Fitting a nanobody to a VRR-NUC domain

This site asks a binder to satisfy several kinds of chemistry at once. On this VRR-NUC domain-containing protein, a strand offers backbone hydrogen bonds among tyrosine, threonine and valine side chains, while the surrounding helices and loops mix greasy patches with charges. The binder, a nanobody, must cover the nonpolar surface without stranding the polar groups. All structures and binding effects here are computed, and however plausible, none is measured.

Target: MAIKTEAGEQEAVIQFCEYSGIDVIHIVNEGKRSARYGAELKRLGMRKGFPDLFVPIAKNGYHGLFIELKRDITSKPTKEQLTWIAKLNNAGYYATVCYGADAAIREIKNYFKENR

Starting nanobody: QVQLVESGGGLVQAGGSLRLSCAVSGRITSSSGIGWFRQAPGKEREFVATITLRDGDTLYADSVKGRFTISRDTAKNMVFLQMNSLKIEDTALYYCAVLLGYFSGIFDDSDRYYYWGQGTQVTVSS

Computed backbone of the complex, before any changes:
Amino acid sequence: MAIKTEAGEQEAVIQFCEYSGIDVIHIVNEGKRSARYGAELKRLGMRKGFPDLFVPIAKNGYHGLFIELKRDITSKPTKEQLTWIAKLNNAGYYATVCYGADAAIREIKNYFKENR
Amino acid sequence: QVQLVESGGGLVQAGGSLRLSCAVSGRITSSSGIGWFRQAPGKEREFVATITLRDGDTLYADSVKGRFTISRDTAKNMVFLQMNSLKIEDTALYYCAVLLGYFSGIFDDSDRYYYWGQGTQVTVSS
Repeated sequence: MAIKTEAGEQEAVIQFCEYSGIDVIHIVNEGKRSARYGAELKRLGMRKGFPDLFVPIAKNGYHGLFIELKRDITSKPTKEQLTWIAKLNNAGYYATVCYGADAAIREIKNYFKENR
Repeated sequence: QVQLVESGGGLVQAGGSLRLSCAVSGRITSSSGIGWFRQAPGKEREFVATITLRDGDTLYADSVKGRFTISRDTAKNMVFLQMNSLKIEDTALYYCAVLLGYFSGIFDDSDRYYYWGQGTQVTVSS
């Protein structure tokens, strides 16, 4: 039985972007680590809760698109994740939370729509 | 910096109507929703209604369906809560709040809302 996972949903988003010619970057903030290695990464600038996906393309007055991707609506964003979303929006990025790959793909398509 | 300012609260007799306003300043993305919550003294904060900014989809708590209507004026960056057929149990401090990020379905969980106003008091008398 296949279980829906955040990683599987993220892979679907990446594949969509590749087929569509859209640059997308996974910002690695997750994964199992020793306490020592985690502390090293934090010293080097890794920040808890930063969004998973970045589209580094300016569009419609935004500097780029960040997506915090959740597996589905049963998964809640953390306070740290919401704080980063708010900070990025205030800094002129389009930053949002998406629940599942279909929602994220829809947001990416919407990000590239021309304003009328 | 996003700020929310509620207005329109007051004293009203049971069966009456009030219209609450939420003025939103600052940047929020079109993937956001704006909702109303309420809190009576000694009780937990309760979800009332939310409207999504891109599609105008709405969600209502069962206790207010058919009596309350949430709407948005996109030109003025305002969200409204029209409250009809008010009951004594509707007495509460009403807050507007911003849901950051795309959603579908019902989010009655205040933990998903990030920005909050200071609230406007609604008091329903018999």

Numbering runs sequentially along each chain, without an antibody numbering scheme. At the start, the binder's CDR1 and CDR2 loops meet the target around Y94, and CDR3 reaches from target V97 and Y99 to the I73–K76 loop and the helix bearing L82. Each mutant is made from, and compared with, the best design so far, called the incumbent.

The first mutant is L100→W/D109→Y/Y114→K, in CDR3. L100 rests on target I85, D109 forms a salt bridge with target K76, and Y114 lies across target L82, T83 and A86. This variant's predicted engagement with the target fades sharply, and no reliable pose emerges. Crowding the helix, removing an ion pair and putting charge on a nonpolar patch could each contribute.

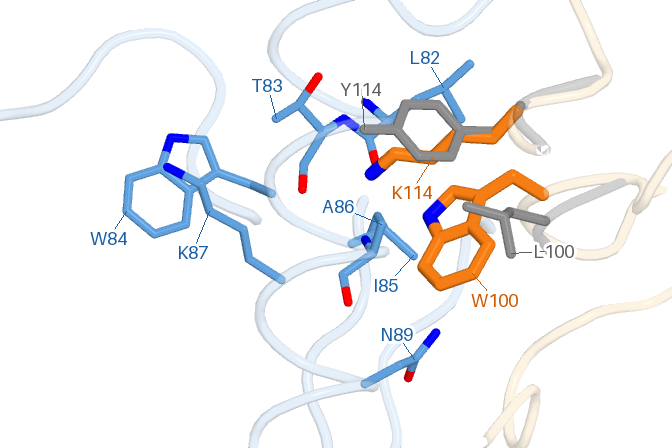
L100→W and Y114→K, laid onto the starting pose near target L82, I85 and A86, with old side chains gray, new ones orange and target residues blue. Each close-up shows one of several predicted models, with close polar atoms joined by dashes; the text counts only contacts that most of the models share.

Next comes Y102→E/Y115→R. Y102 makes a backbone-to-backbone hydrogen bond with target V97, and Y115 touches target A86. The pair is a large predicted loss for binding, and the model cannot settle on a placement. Glutamate could keep a backbone bond, so the trouble may lie in exchanging aromatic rings for charges.

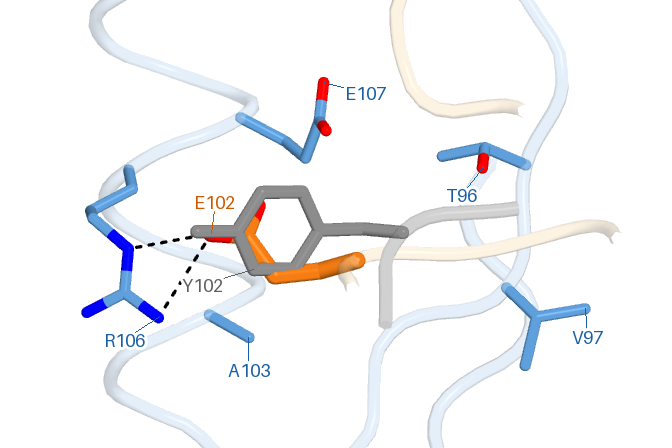
Y102→E near target T96, V97 and E107.

In T29→P/F103→N/D108→S, the CDR1 threonine leans on target Y94, while the two CDR3 residues have no lasting target contact. Given these substitutions, the model expects improved binding, and this mutant becomes the incumbent. P29 spreads over target N89, Y94 and T96, N103 reaches target I73, and S108 stays unengaged. Binder I106 also meets I73, and binder R27 gains contact with target G61 and Y62, although L100 leaves target I85. Proline may stiffen CDR1 while supplying a nonpolar face, but the credit belongs to the set.

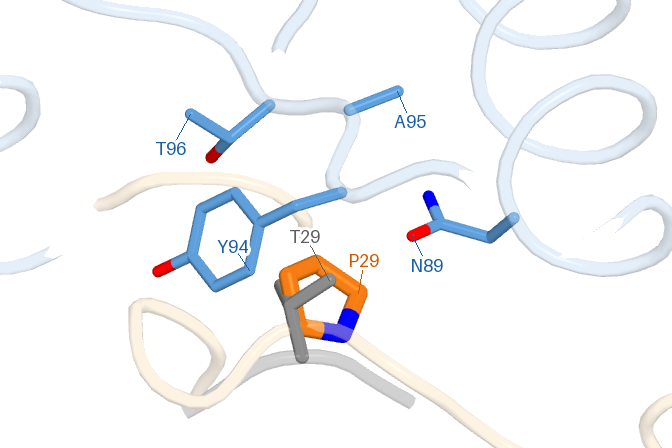
T29→P beside target N89, Y94, A95 and T96.

G101→W/D111→Q/R112→Y alters CDR3. G101 grazes target T96, V97 and Y99, and D111 pairs with target K76. R112 lies along K76 and hydrogen-bonds to Y99 and the backbone of the same target loop. Engagement is predicted to fade greatly. W101 nestles among target P77, L82, I85, V97 and Y99, but the salt bridge and the arginine's hydrogen bonds vanish, and binder I106 loses target I73 and Y99. The added bulk apparently cannot repay what is disrupted.

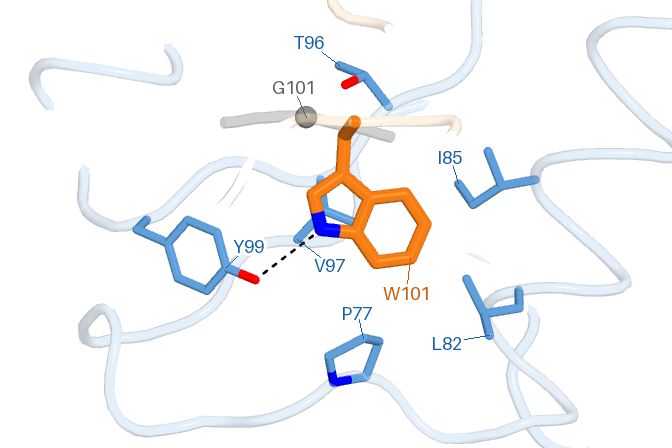
G101→W among target P77, L82, I85, V97 and Y99.

L53→A trims a CDR2 residue that makes no consistent contact with the target. It is a predicted gain for binding and is carried forward. A53 makes no steady contact either, while binder R27 loses its hydrogen bond to target G61 and binder D109 its salt bridge to target K76. The contacts do not explain the gain, though an effect on loop shape is conceivable.

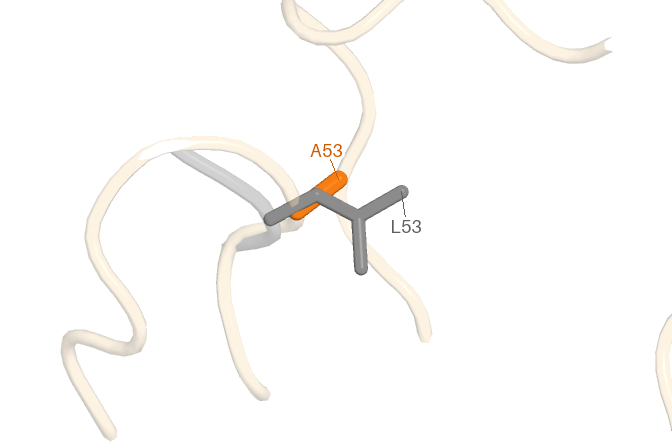
L53→A, with no target residue close enough to be drawn.

R27→I changes a CDR1 residue that now only skims target G61, Y62, N89 and G92. Given this substitution, the model expects essentially unaltered binding, so the incumbent stays. I27 brushes target N89 and N90, suggesting a peripheral position where charge matters little.

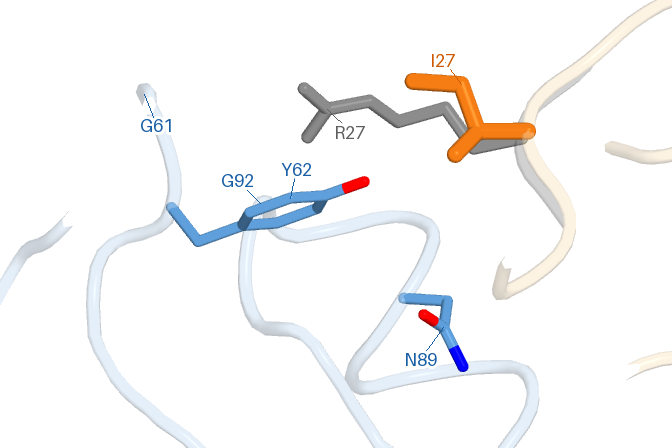
R27→I near target G61, Y62, N89 and G92.

N103→T replaces an asparagine that sits against target I73 and Y99. The variant's modelled engagement falls steeply. T103 keeps Y99 but loses I73, and a restored salt bridge from binder D109 to target K76 does not rescue it. The shorter, branched threonine may fit this spot poorly, and since it is the only substitution, the predicted cost traces to this position.

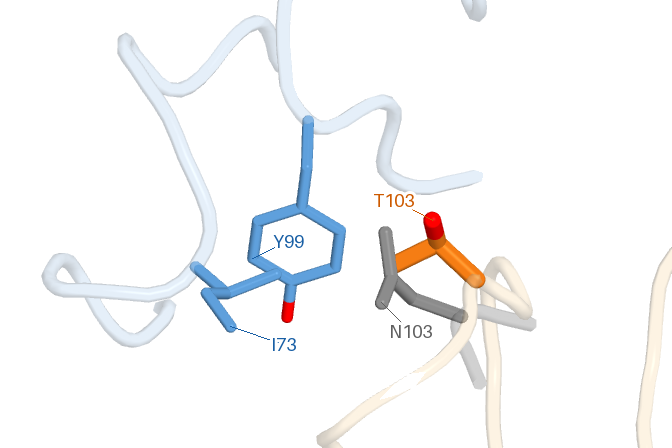
N103→T beside target I73 and Y99.

In G105→Y/R112→L/Y114→F, the glycine just reaches target I73. R112 hydrogen-bonds to target Y99 and the I73 backbone, and Y114 covers the target helix, hydrogen-bonding to T83. The combination is a large predicted loss. Y105 meets I73, L112 meets target K76 and P77, and F114 keeps the helix contacts, but the hydrogen bonds go. The pose shifts, and binder N103 and I106 come off I73. Nonpolar contact seems a poor replacement for directional bonds here, though the added tyrosine could also be responsible.

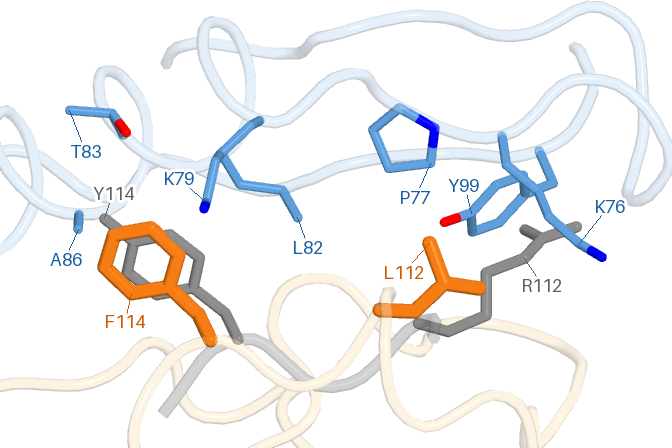
R112→L and Y114→F near target K76, P77, L82, T83 and Y99.

N103→Y/D111→F/R112→Q changes the residues that hold target I73, K76 and Y99 through close contact, a salt bridge and hydrogen bonds. Given all three, the model expects greatly diminished binding and finds no convincing pose. New rings may crowd the target loop, and glutamine lacks arginine's reach and charge, but these effects cannot be separated.

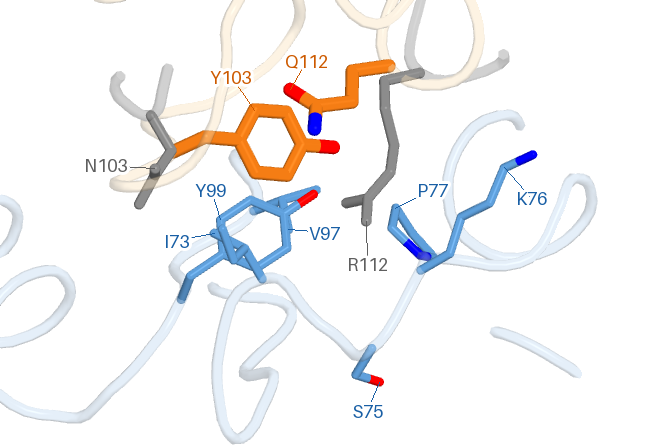
R112→Q and N103→Y, laid onto the incumbent's pose near target I73, K76 and Y99.

R54→Y/Y114→D touches both sides of the site. In CDR2, R54 hydrogen-bonds to target Y94, pairs with E107 and contacts N110, while binder Y114 covers target L82, T83 and A86. Predicted engagement fades sharply, leaving no dependable arrangement. Tyrosine cannot neutralize the glutamate, and aspartate is a poor cover for a largely nonpolar helix face, so either might be costly.

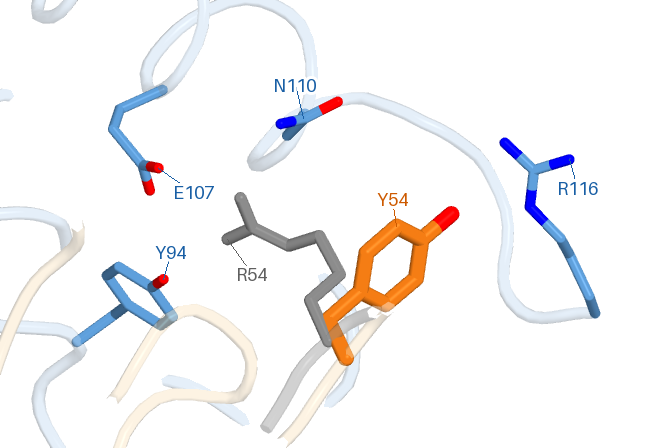
R54→Y, laid onto the incumbent's pose near target Y94, E107 and N110.

L100→F/G101→F enlarges neighbors that only lightly touch the target, the leucine at L82, I85 and V97 and the glycine at T96, V97 and Y99. This is a large computed loss for binding. Yet F100 contacts target I85 and A86 and makes a backbone hydrogen bond to T96, while F101 meets target P77, L82, V97 and Y99. These contacts do not account for the result. Perhaps the loop needs glycine's small size or backbone freedom.

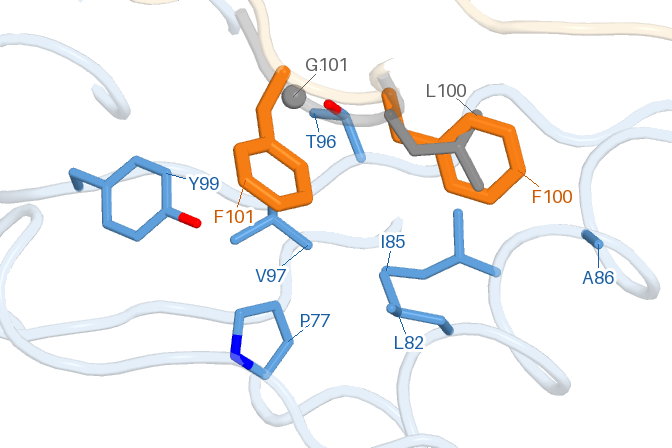
L100→F and G101→F among target P77, L82, I85, V97 and Y99.

S30→G/S31→N returns to CDR1, where both serines hydrogen-bond to target Y94 and S31 also bonds to T96. Given this pair, the model expects improved binding, and the mutant takes over as incumbent. G30 holds Y94 through its backbone. N31 keeps the T96 bond, touches target E107 and adds a hydrogen bond to the backbone of target V97. The longer amide plausibly reaches further along the strand, perhaps helped by glycine's flexibility. Meanwhile binder D111 loses its salt bridge to target K76, and binder Y114 slips off target T83.

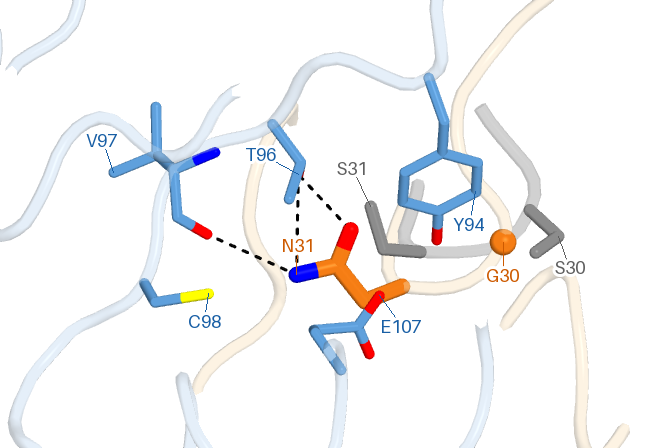
S30→G and S31→N beside target Y94, T96, V97 and E107.

G101→R acts alone on the glycine lying close to target T96, V97 and Y99. Engagement is predicted to drop drastically, with no trustworthy pose. Burying a charge may hurt, but tryptophan and phenylalanine here also appear in heavily penalized mutants, so size or backbone strain is the more general inference.

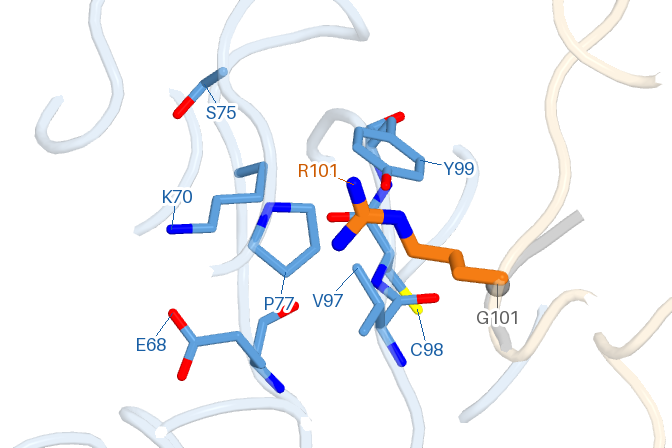
G101→R, laid onto the incumbent's pose near target K70, P77, V97 and Y99.

In P29→V/N31→S, the proline covers target Y94, A95 and T96, and the asparagine bonds to target T96 and the V97 backbone. The pair is a predicted loss, plain but not severe. V29 touches target Y62 and Y94 but gives up A95 and T96. S31 bonds to Y94 and T96 without reaching V97 or E107. The reduced coverage of the strand probably matters, though neither substitution is isolated.

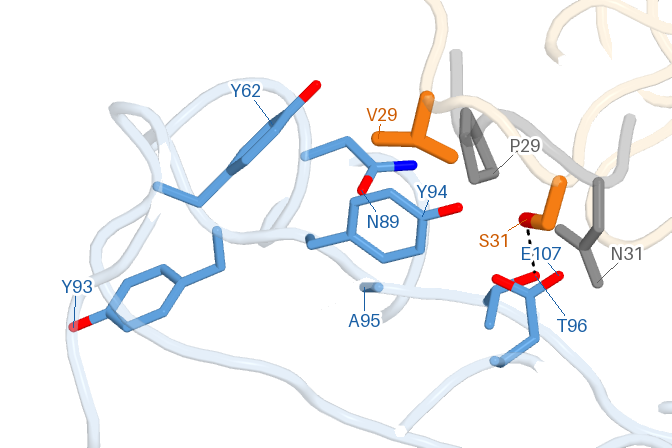
P29→V and N31→S near target Y62, Y94, A95 and T96.

D111→N removes the charge from a residue that now hydrogen-bonds to target K76 through backbone. Given this substitution, the model expects binding to be about unaltered, and the incumbent stays. N111 only brushes K76. With the salt bridge already gone, the carboxylate seems to have little left to do.

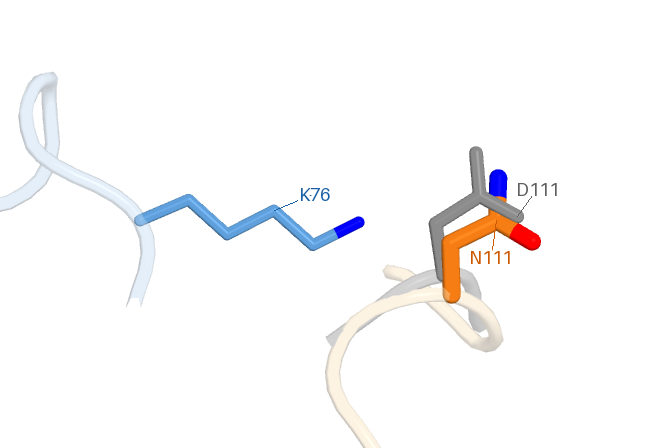
D111→N beside target K76.

The best design carries T29→P/S30→G/S31→N/L53→A/F103→N/D108→S. It has a confidently modelled interface and is predicted to bind far better than the start.

Final nanobody: QVQLVESGGGLVQAGGSLRLSCAVSGRIPGNSGIGWFRQAPGKEREFVATITARDGDTLYADSVKGRFTISRDTAKNMVFLQMNSLKIEDTALYYCAVLLGYNSGIFSDSDRYYYWGQGTQVTVSS

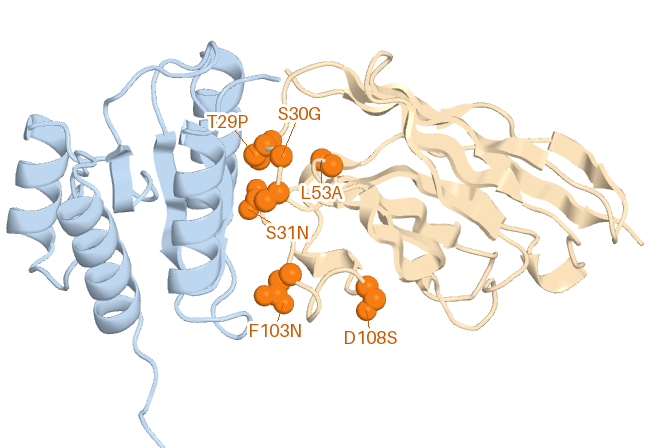
The final complex, with the target pale blue, the binder pale orange and side chains that differ from the start as orange spheres.

The predictions favor a binder that follows the target's Y94–V97 strand closely, with a compact nonpolar ring at binder position 29, glycine at 30 and an amide at 31 that reaches the strand's backbone. They favor arginine at 54, pairing with target E107 and bonding to Y94. Around target I73 and Y99, they prefer binder N103 and I106, with R112 donating hydrogen bonds, while L100 and Y114 cover target L82. Most of these preferences rest on combined substitutions, and the most direct evidence is for asparagine over threonine at 103 and glycine over arginine at 101.

Salt bridges to target K76 appear dispensable, binder position 27 tolerates isoleucine, and alanine is favored over leucine at 53. The predictions argue against bulk at 101, charge in place of the CDR3 tyrosines, and trading hydrogen bonds for extra greasy surface.